# Tracing an antibody interface on FeaR, replacement by replacement

## The starting design

The starting design was an antibody Fv modelled against the AraC/XylS-type helix-turn-helix domain of FeaR, a transcriptional activator from Escherichia coli.

Target sequence: QKVVTLIDDNIREEILRPEWIAGETGMSVRSLYRMFADKGLVVAQYIRNRRLDFCADAIRHAADDEKLAGIGFHWGFSDQSHFSTVFKQRFGMTPGEYRRK

Starting design: VH: QITLKESGPTLVKPTQTLTLTCTFSGFSASSSHFSVSWIRQPPGKALEWLASIEPRDKKFYNPSLKSRLTVTKDTSKNQVVLTMTNMDPVDTATYYCARLRGIYLAYWGQGTLVTVSS VL: DIQMTQSPSSLSTSVGDRVTITCRASQDVVNLLAWYQQKPGKAPKLLIYDATNLYSGVASRFSGSGSGTDFTFTISSLQPEDVATYFCQQAYDDPLTFGQGTKLEIK

Predicted structure:
Amino acid sequence: QKVVTLIDDNIREEILRPEWIAGETGMSVRSLYRMFADKGLVVAQYIRNRRLDFCADAIRHAADDEKLAGIGFHWGFSDQSHFSTVFKQRFGMTPGEYRRK
Amino acid sequence: QITLKESGPTLVKPTQTLTLTCTFSGFSASSSHFSVSWIRQPPGKALEWLASIEPRDKKFYNPSLKSRLTVTKDTSKNQVVLTMTNMDPVDTATYYCARLRGIYLAYWGQGTLVTVSS
Amino acid sequence: DIQMTQSPSSLSTSVGDRVTITCRASQDVVNLLAWYQQKPGKAPKLLIYDATNLYSGVASRFSGSGSGTDFTFTISSLQPEDVATYFCQQAYDDPLTFGQGTKLEIK
Repeated sequence: QKVVTLIDDNIREEILRPEWIAGETGMSVRSLYRMFADKGLVVAQYIRNRRLDFCADAIRHAADDEKLAGIGFHWGFSDQSHFSTVFKQRFGMTPGEYRRK
Repeated sequence: QITLKESGPTLVKPTQTLTLTCTFSGFSASSSHFSVSWIRQPPGKALEWLASIEPRDKKFYNPSLKSRLTVTKDTSKNQVVLTMTNMDPVDTATYYCARLRGIYLAYWGQGTLVTVSS
Repeated sequence: DIQMTQSPSSLSTSVGDRVTITCRASQDVVNLLAWYQQKPGKAPKLLIYDATNLYSGVASRFSGSGSGTDFTFTISSLQPEDVATYFCQQAYDDPLTFGQGTKLEIK
């Protein structure tokens, strides 16, 4: 609960990483990973997937003439190339392809 | 490139205090995702986790050794220091410092053998 | 403390053979388990994380399986460079604990 709220409140921040979350909530990084593992989740993937879902939603609501450049940066990714790669891994297509469908 | 290197004495007498320094590069001691762990391995035996230091200067110690261990961080020097009091011959081991990736020890120093004998 | 028990303690086999090493945790660690390789005089090298995932740069002949308390590490076809000690480590709870290791040799 407290961890999920912290993630949601900081979802756009590049600093939002498992180690930072553990420090902010007063637990070891192992305790944070264990909390998610007990529910069948991996915290690092949870954060990435949540960011990607916001990105996908932003793409769906973008006007036809809006540039998709920087959507990854807006939602907490620090590298456009990395963003495109993990977006494709999650959705089966690049951000540009996703928009055109 | 991430590197870690252990330094300190190789021979210590029983009852003395061991001080080991881990000097690292390729990541910052002031990083919000900083981590360093100390692990030892007696000759021919299993590895044993000693201590970790994590963001917000959080420190975690093996409960069986906690009264003898102190870990500290020097941000300006990119160093982590381990102090272990009241050394005994059973503490003879190779001592490693290591860095986590996620929760696993992905980056290791070369290790330093510390022999405790009269 | 969570005890990690490996089997066998040593193994001698031939190049090309399939190698299997097991690790049992004294309590449920879900999938928070790693496998390491250690050659004489060297630091351990991470091979498998989260019980089944191959770490970056590690040869595909290495694999891991299992969850909960029973875990298996496999080398599909032993190579000469695989002579080493292999051990598991649970990352579920403090203190982090390691198996005693399995020394692998070639006949």

Residues are numbered sequentially along each chain, without an antibody numbering scheme. All structures and binding effects here were computed, and would need experiments to confirm them.

The heavy chain reached target I15, R17 and E19 with its first binding loop, CDR-H1, while CDR-H2 lay along the stretch from target E19 to R30. Heavy-chain I103 in CDR-H3 rested against target V29, R30 and Y33. The light chain covered the helical target residues R30, R34, A37 and D38. Salt bridges joined heavy-chain R56 to target E24, heavy-chain E54 and light-chain D94 to target R30, and light-chain D93 to target R34.

## Trial 1: heavy-chain K58->M/F60->Y

With K58->M/F60->Y in CDR-H2, the antibody was predicted to bind more tightly than the starting design. Methionine kept lysine's contact with target G26 without the charge. Tyrosine lay against target S28 as phenylalanine had, and its hydroxyl added hydrogen bonds to the backbone of target M27 and S28. This trial could not separate the two effects, and both replacements were carried forward.

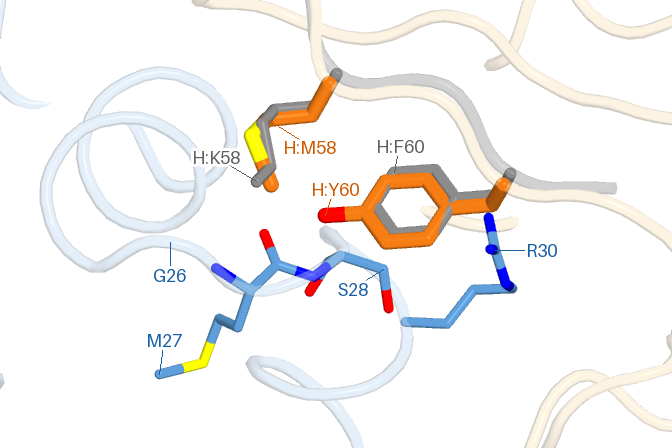
Heavy-chain K58->M/F60->Y near target G26, M27, S28 and R30, with old side chains gray, new ones orange and target residues blue. In every panel, a dashed line is a polar contact in that particular model; the text follows the consensus of the predictions, so the two can differ.

## Trial 2: heavy-chain R56->N

The R56->N variant in CDR-H2 was predicted to bind more weakly than the best design so far. Asparagine hydrogen-bonded to the backbone of target G23, but this short, neutral side chain gave up the salt bridge to target E24. That was probably a poor trade, although CDR-H1 also lost contacts. Arginine stayed.

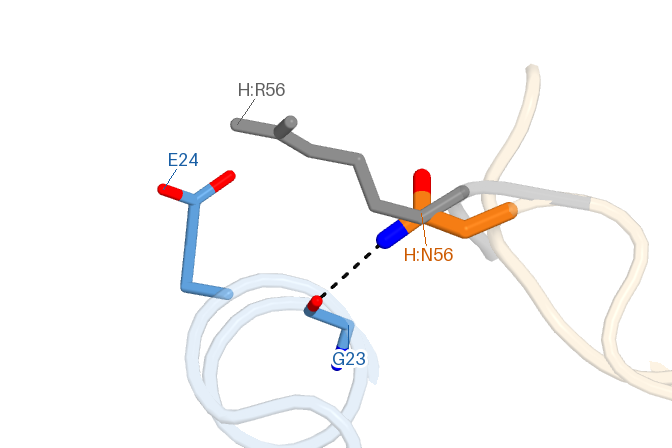
Heavy-chain R56->N beside target G23 and E24.

## Trial 3: heavy-chain Y60->A

Y60->A gave a design predicted to bind more weakly, and it was dropped. Alanine made no lasting contact where tyrosine had engaged target M27 and S28. Heavy-chain E54 also lost its salt bridge to target R30, suggesting that the ring supported neighbouring interactions.

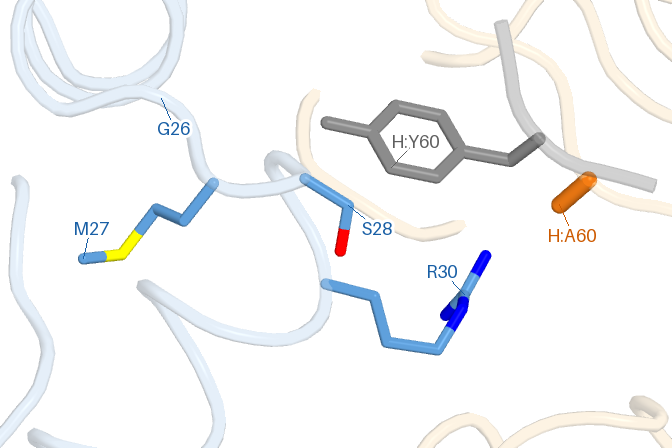
Heavy-chain Y60->A with target G26, M27, S28 and R30.

## Trial 4: heavy-chain G102->K/light-chain Y92->K

Carrying G102->K in CDR-H3 and Y92->K in CDR-L3, the antibody was predicted to bind more weakly. Heavy-chain K102 pressed against target Y33, which glycine had only grazed. Light-chain K92 formed a salt bridge to target D38 but lost tyrosine's packing against target R34. The antibody shifted and CDR-H1 contacts disappeared, so the new charge pair may have come at the expense of overall fit. Neither lysine was kept.

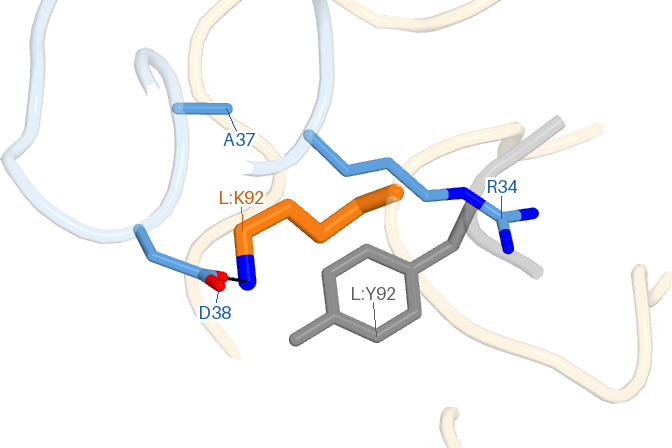
Light-chain Y92->K near target R34, A37 and D38.

## Trial 5: heavy-chain G102->F/light-chain Y92->K

Pairing G102->F with Y92->K produced a variant predicted to bind far more weakly, and it was discarded. It could not be placed reliably on the target, so contacts could not explain the result. Since only heavy-chain position 102 differed from the preceding trial, a rigid ring there seemed harder to accommodate than a flexible lysine.

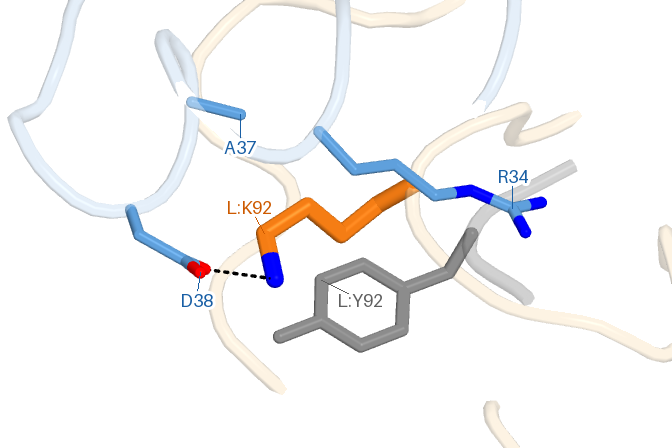
Light-chain Y92->K shown with target R34, A37 and D38.

## Trial 6: heavy-chain S32->E/E54->D

After S32->E in CDR-H1 and E54->D in CDR-H2, the design was predicted to bind far more weakly. Serine had touched target I15 and W20, while the original glutamate had reached the backbone of target V29 and the charge of target R30. Adding charge at one site or shortening the reach at the other could have hurt, but no dependable arrangement emerged to show which. Both replacements were set aside.

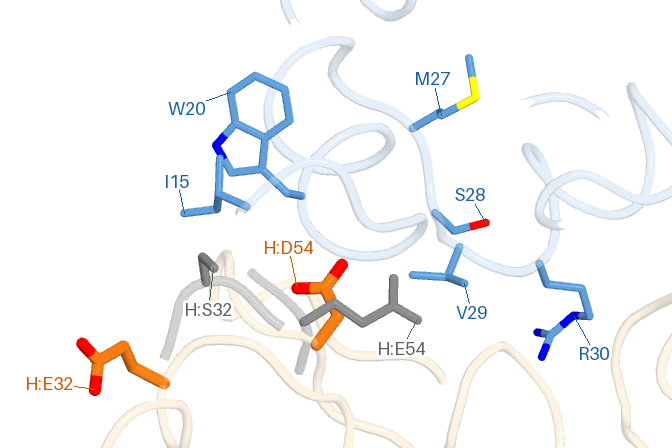
Heavy-chain S32->E/E54->D with target I15, W20, V29 and R30.

## Trial 7: heavy-chain Y60->D

The Y60->D variant was predicted to bind far more weakly, so tyrosine remained. Aspartate only brushed target S28 and R30, and heavy-chain E54 again lost its salt bridge. The penalty exceeded alanine's, perhaps because another negative charge was unfavorable among the acidic binder residues already gathered around target R30.

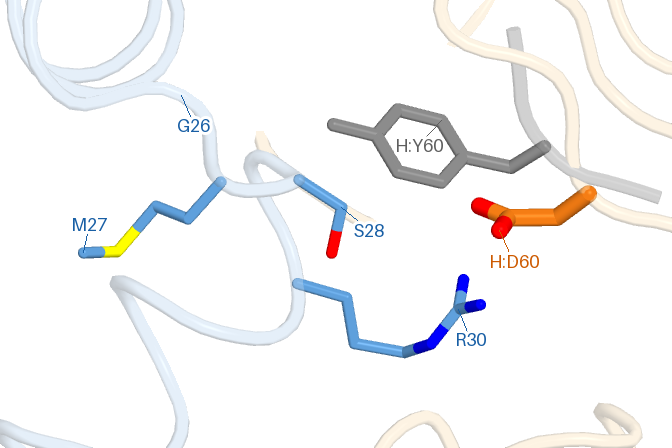
Heavy-chain Y60->D near target G26, M27, S28 and R30.

## Trial 8: heavy-chain R56->K/light-chain D93->E

Predicted binding was essentially unchanged by R56->K in CDR-H2 with D93->E in CDR-L3. Lysine preserved the salt bridge to target E24, consistent with positive charge being what mattered there. Glutamate lost aspartate's salt bridge to target R34, while heavy-chain S32 gained a backbone hydrogen bond with target W20. Gains and losses may have balanced, and the pair was not adopted.

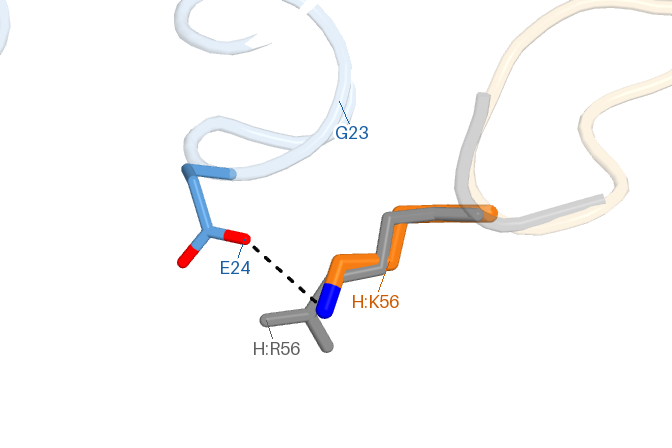
Heavy-chain R56->K beside target G23 and E24.

## Trial 9: heavy-chain E54->D/Y60->F

With E54->D/Y60->F, the antibody was predicted to bind more weakly, and neither replacement was retained. Phenylalanine still lay against target S28 but lacked tyrosine's hydrogen bonds. Aspartate, one carbon shorter than glutamate, lost hold of target V29 and R30, suggesting that the same charge was of little use without the reach.

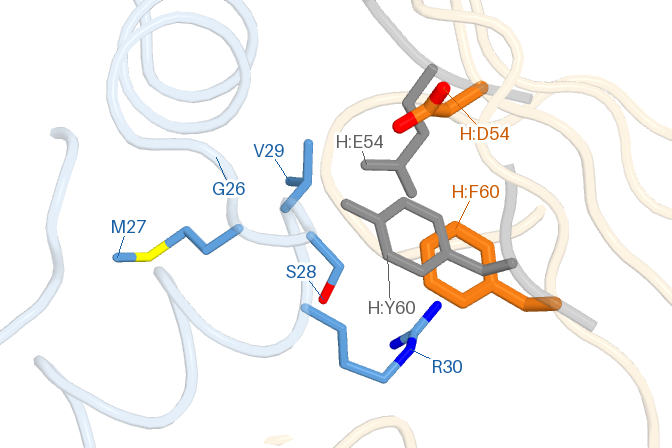
Heavy-chain E54->D/Y60->F with target M27, S28, V29 and R30.

## Trial 10: light-chain Y92->A

Y92->A left the antibody predicted to bind more weakly. Tyrosine had packed and hydrogen-bonded with target R34 and D38, whereas alanine merely skimmed target A37 and the antibody sat differently. The large side chain probably helped position the light chain, and it was kept.

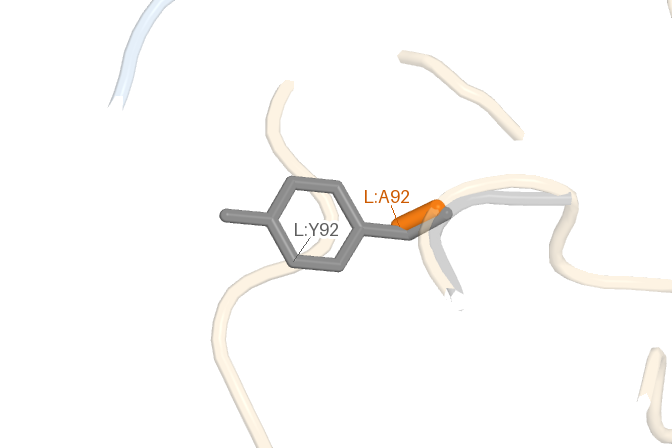
Light-chain Y92->A, with the old binder superimposed on the new pose.

## Trial 11: heavy-chain Y60->F/L105->F

The Y60->F/L105->F variant was predicted to bind about as tightly as the best design so far. Heavy-chain F60 maintained contact with target S28 without the hydrogen bonds, hinting that these were dispensable. At position 105 in CDR-H3, neither leucine nor phenylalanine consistently touched the target. The pair was not carried forward.

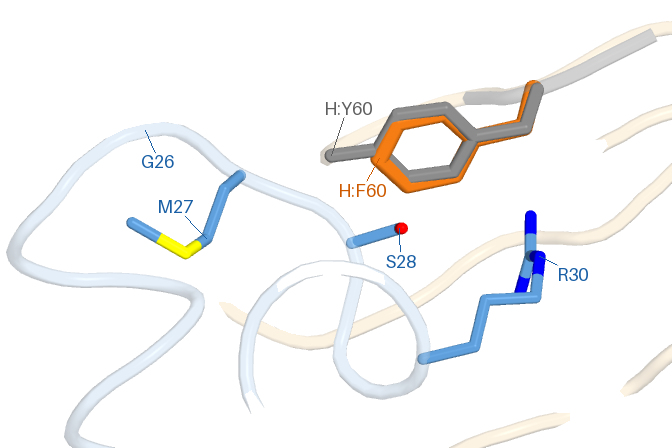
Heavy-chain Y60->F near target G26, M27, S28 and R30.

## Trial 12: light-chain D93->I

With D93->I, the design was predicted to bind slightly more weakly. Isoleucine exchanged the salt bridge to target R34 for packing against the same residue. Together with trial 8, the small cost suggested that this charge pair contributed only modestly. Aspartate stayed.

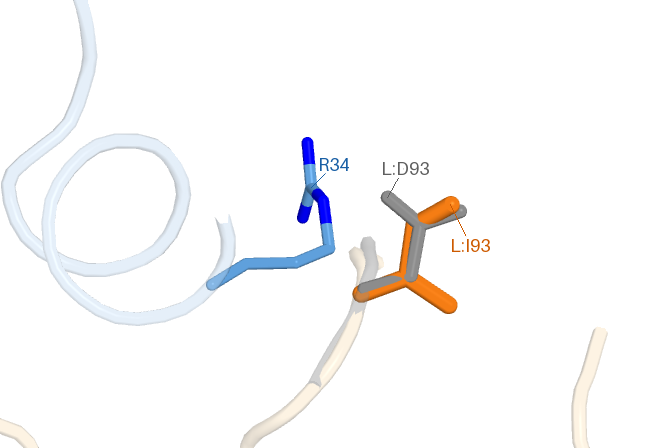
Light-chain D93->I beside target R34.

## Trial 13: heavy-chain Y60->F

Y60->F alone left predicted binding about the same, and tyrosine was retained. Phenylalanine rested against target M27 and S28 without hydrogen bonding. Given the alanine and aspartate results, the ring appeared to matter more than the hydroxyl. This comparison also pointed to heavy-chain K58->M as the likelier source of the gain in trial 1, and to heavy-chain E54->D for the loss in trial 9.

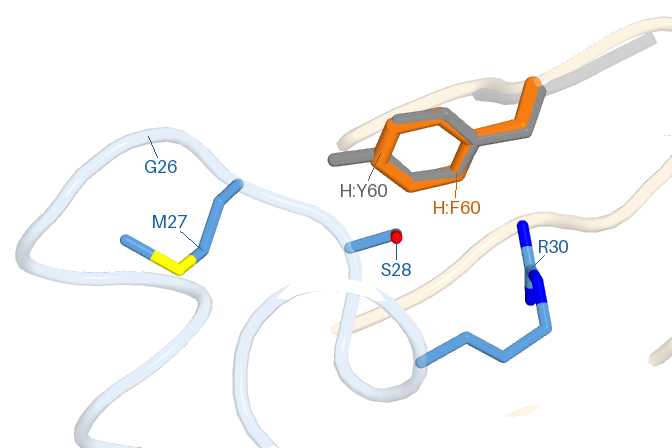
Heavy-chain Y60->F with target G26, M27, S28 and R30.

## Trial 14: heavy-chain H33->Y/light-chain V29->I

Combining H33->Y in CDR-H1 with V29->I in CDR-L1 gave a design predicted to bind more tightly. Histidine had touched target R17 and E19, hydrogen-bonding to the former. The larger tyrosine spread across target I15, R17, E19 and W20 and bonded instead to the backbone of I15. Light-chain position 29 made no persistent target contact before or after. Broader packing was a plausible explanation, but an indirect contribution from isoleucine could not be excluded. Both replacements were carried forward.

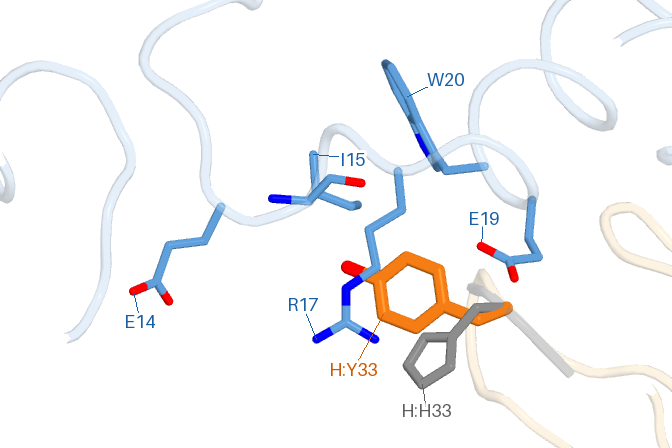
Heavy-chain H33->Y among target E14, I15, R17, E19 and W20.

## Trial 15: heavy-chain S32->P

The S32->P variant was predicted to bind slightly more tightly than the best design so far, and proline was kept. It touched target I15, whereas serine had also touched target W20, and heavy-chain E54 lost a contact with target S28. The contacts therefore did not explain the gain. Proline may have steadied CDR-H1 by restricting its backbone.

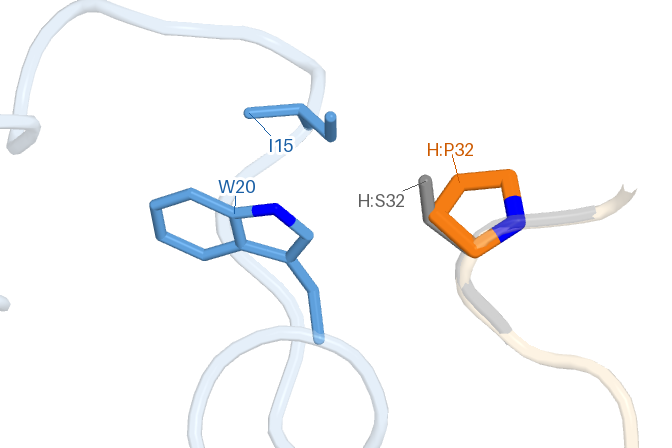
Heavy-chain S32->P beside target I15 and W20.

## The resulting design

The overall best design carried heavy-chain S32->P/H33->Y/K58->M/F60->Y and light-chain V29->I. It was predicted to bind far more tightly than the start, with moderate confidence in the modelled interface.

Final design: VH: QITLKESGPTLVKPTQTLTLTCTFSGFSASSPYFSVSWIRQPPGKALEWLASIEPRDMKYYNPSLKSRLTVTKDTSKNQVVLTMTNMDPVDTATYYCARLRGIYLAYWGQGTLVTVSS VL: DIQMTQSPSSLSTSVGDRVTITCRASQDIVNLLAWYQQKPGKAPKLLIYDATNLYSGVASRFSGSGSGTDFTFTISSLQPEDVATYFCQQAYDDPLTFGQGTKLEIK

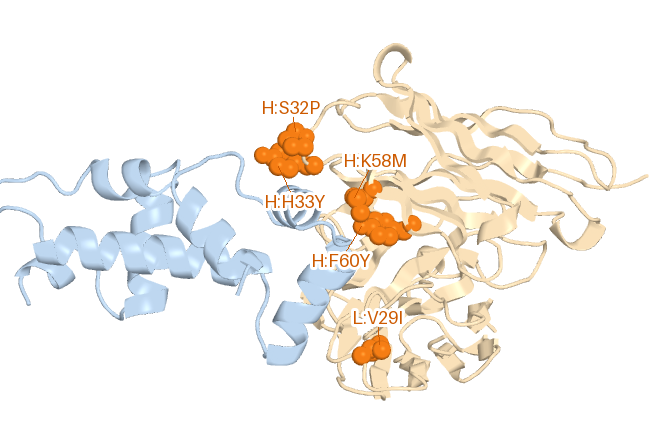
The whole final complex, with the target pale blue, the binder pale orange and side chains that differ from the start as orange spheres.

## What FeaR wants from a binder

In CDR-H2, the predictions favored glutamate's reach at heavy-chain 54 for target V29 and R30, a positive side chain at heavy-chain 56 for target E24, and an aromatic ring at heavy-chain 60 against target S28. Methionine appeared preferable to lysine at heavy-chain 58. In CDR-H1, they slightly favored proline at 32, and favored tyrosine at 33, though only tested alongside light-chain I29. On the light chain, they favored tyrosine at 92 against target R34 and D38, with a mild preference for aspartate over isoleucine at 93. Heavy-chain I103 and light-chain D94 and L96 also met target R30 in the final model, but were never varied.

The predictions argued against shortening heavy-chain E54, neutralizing heavy-chain R56, or removing the rings at heavy-chain 60 and light-chain 92, with aspartate at heavy-chain 60 especially costly. Bulk at heavy-chain 102 and negative charge at heavy-chain 32 also looked unfavorable, although each was tested only in combination with another replacement.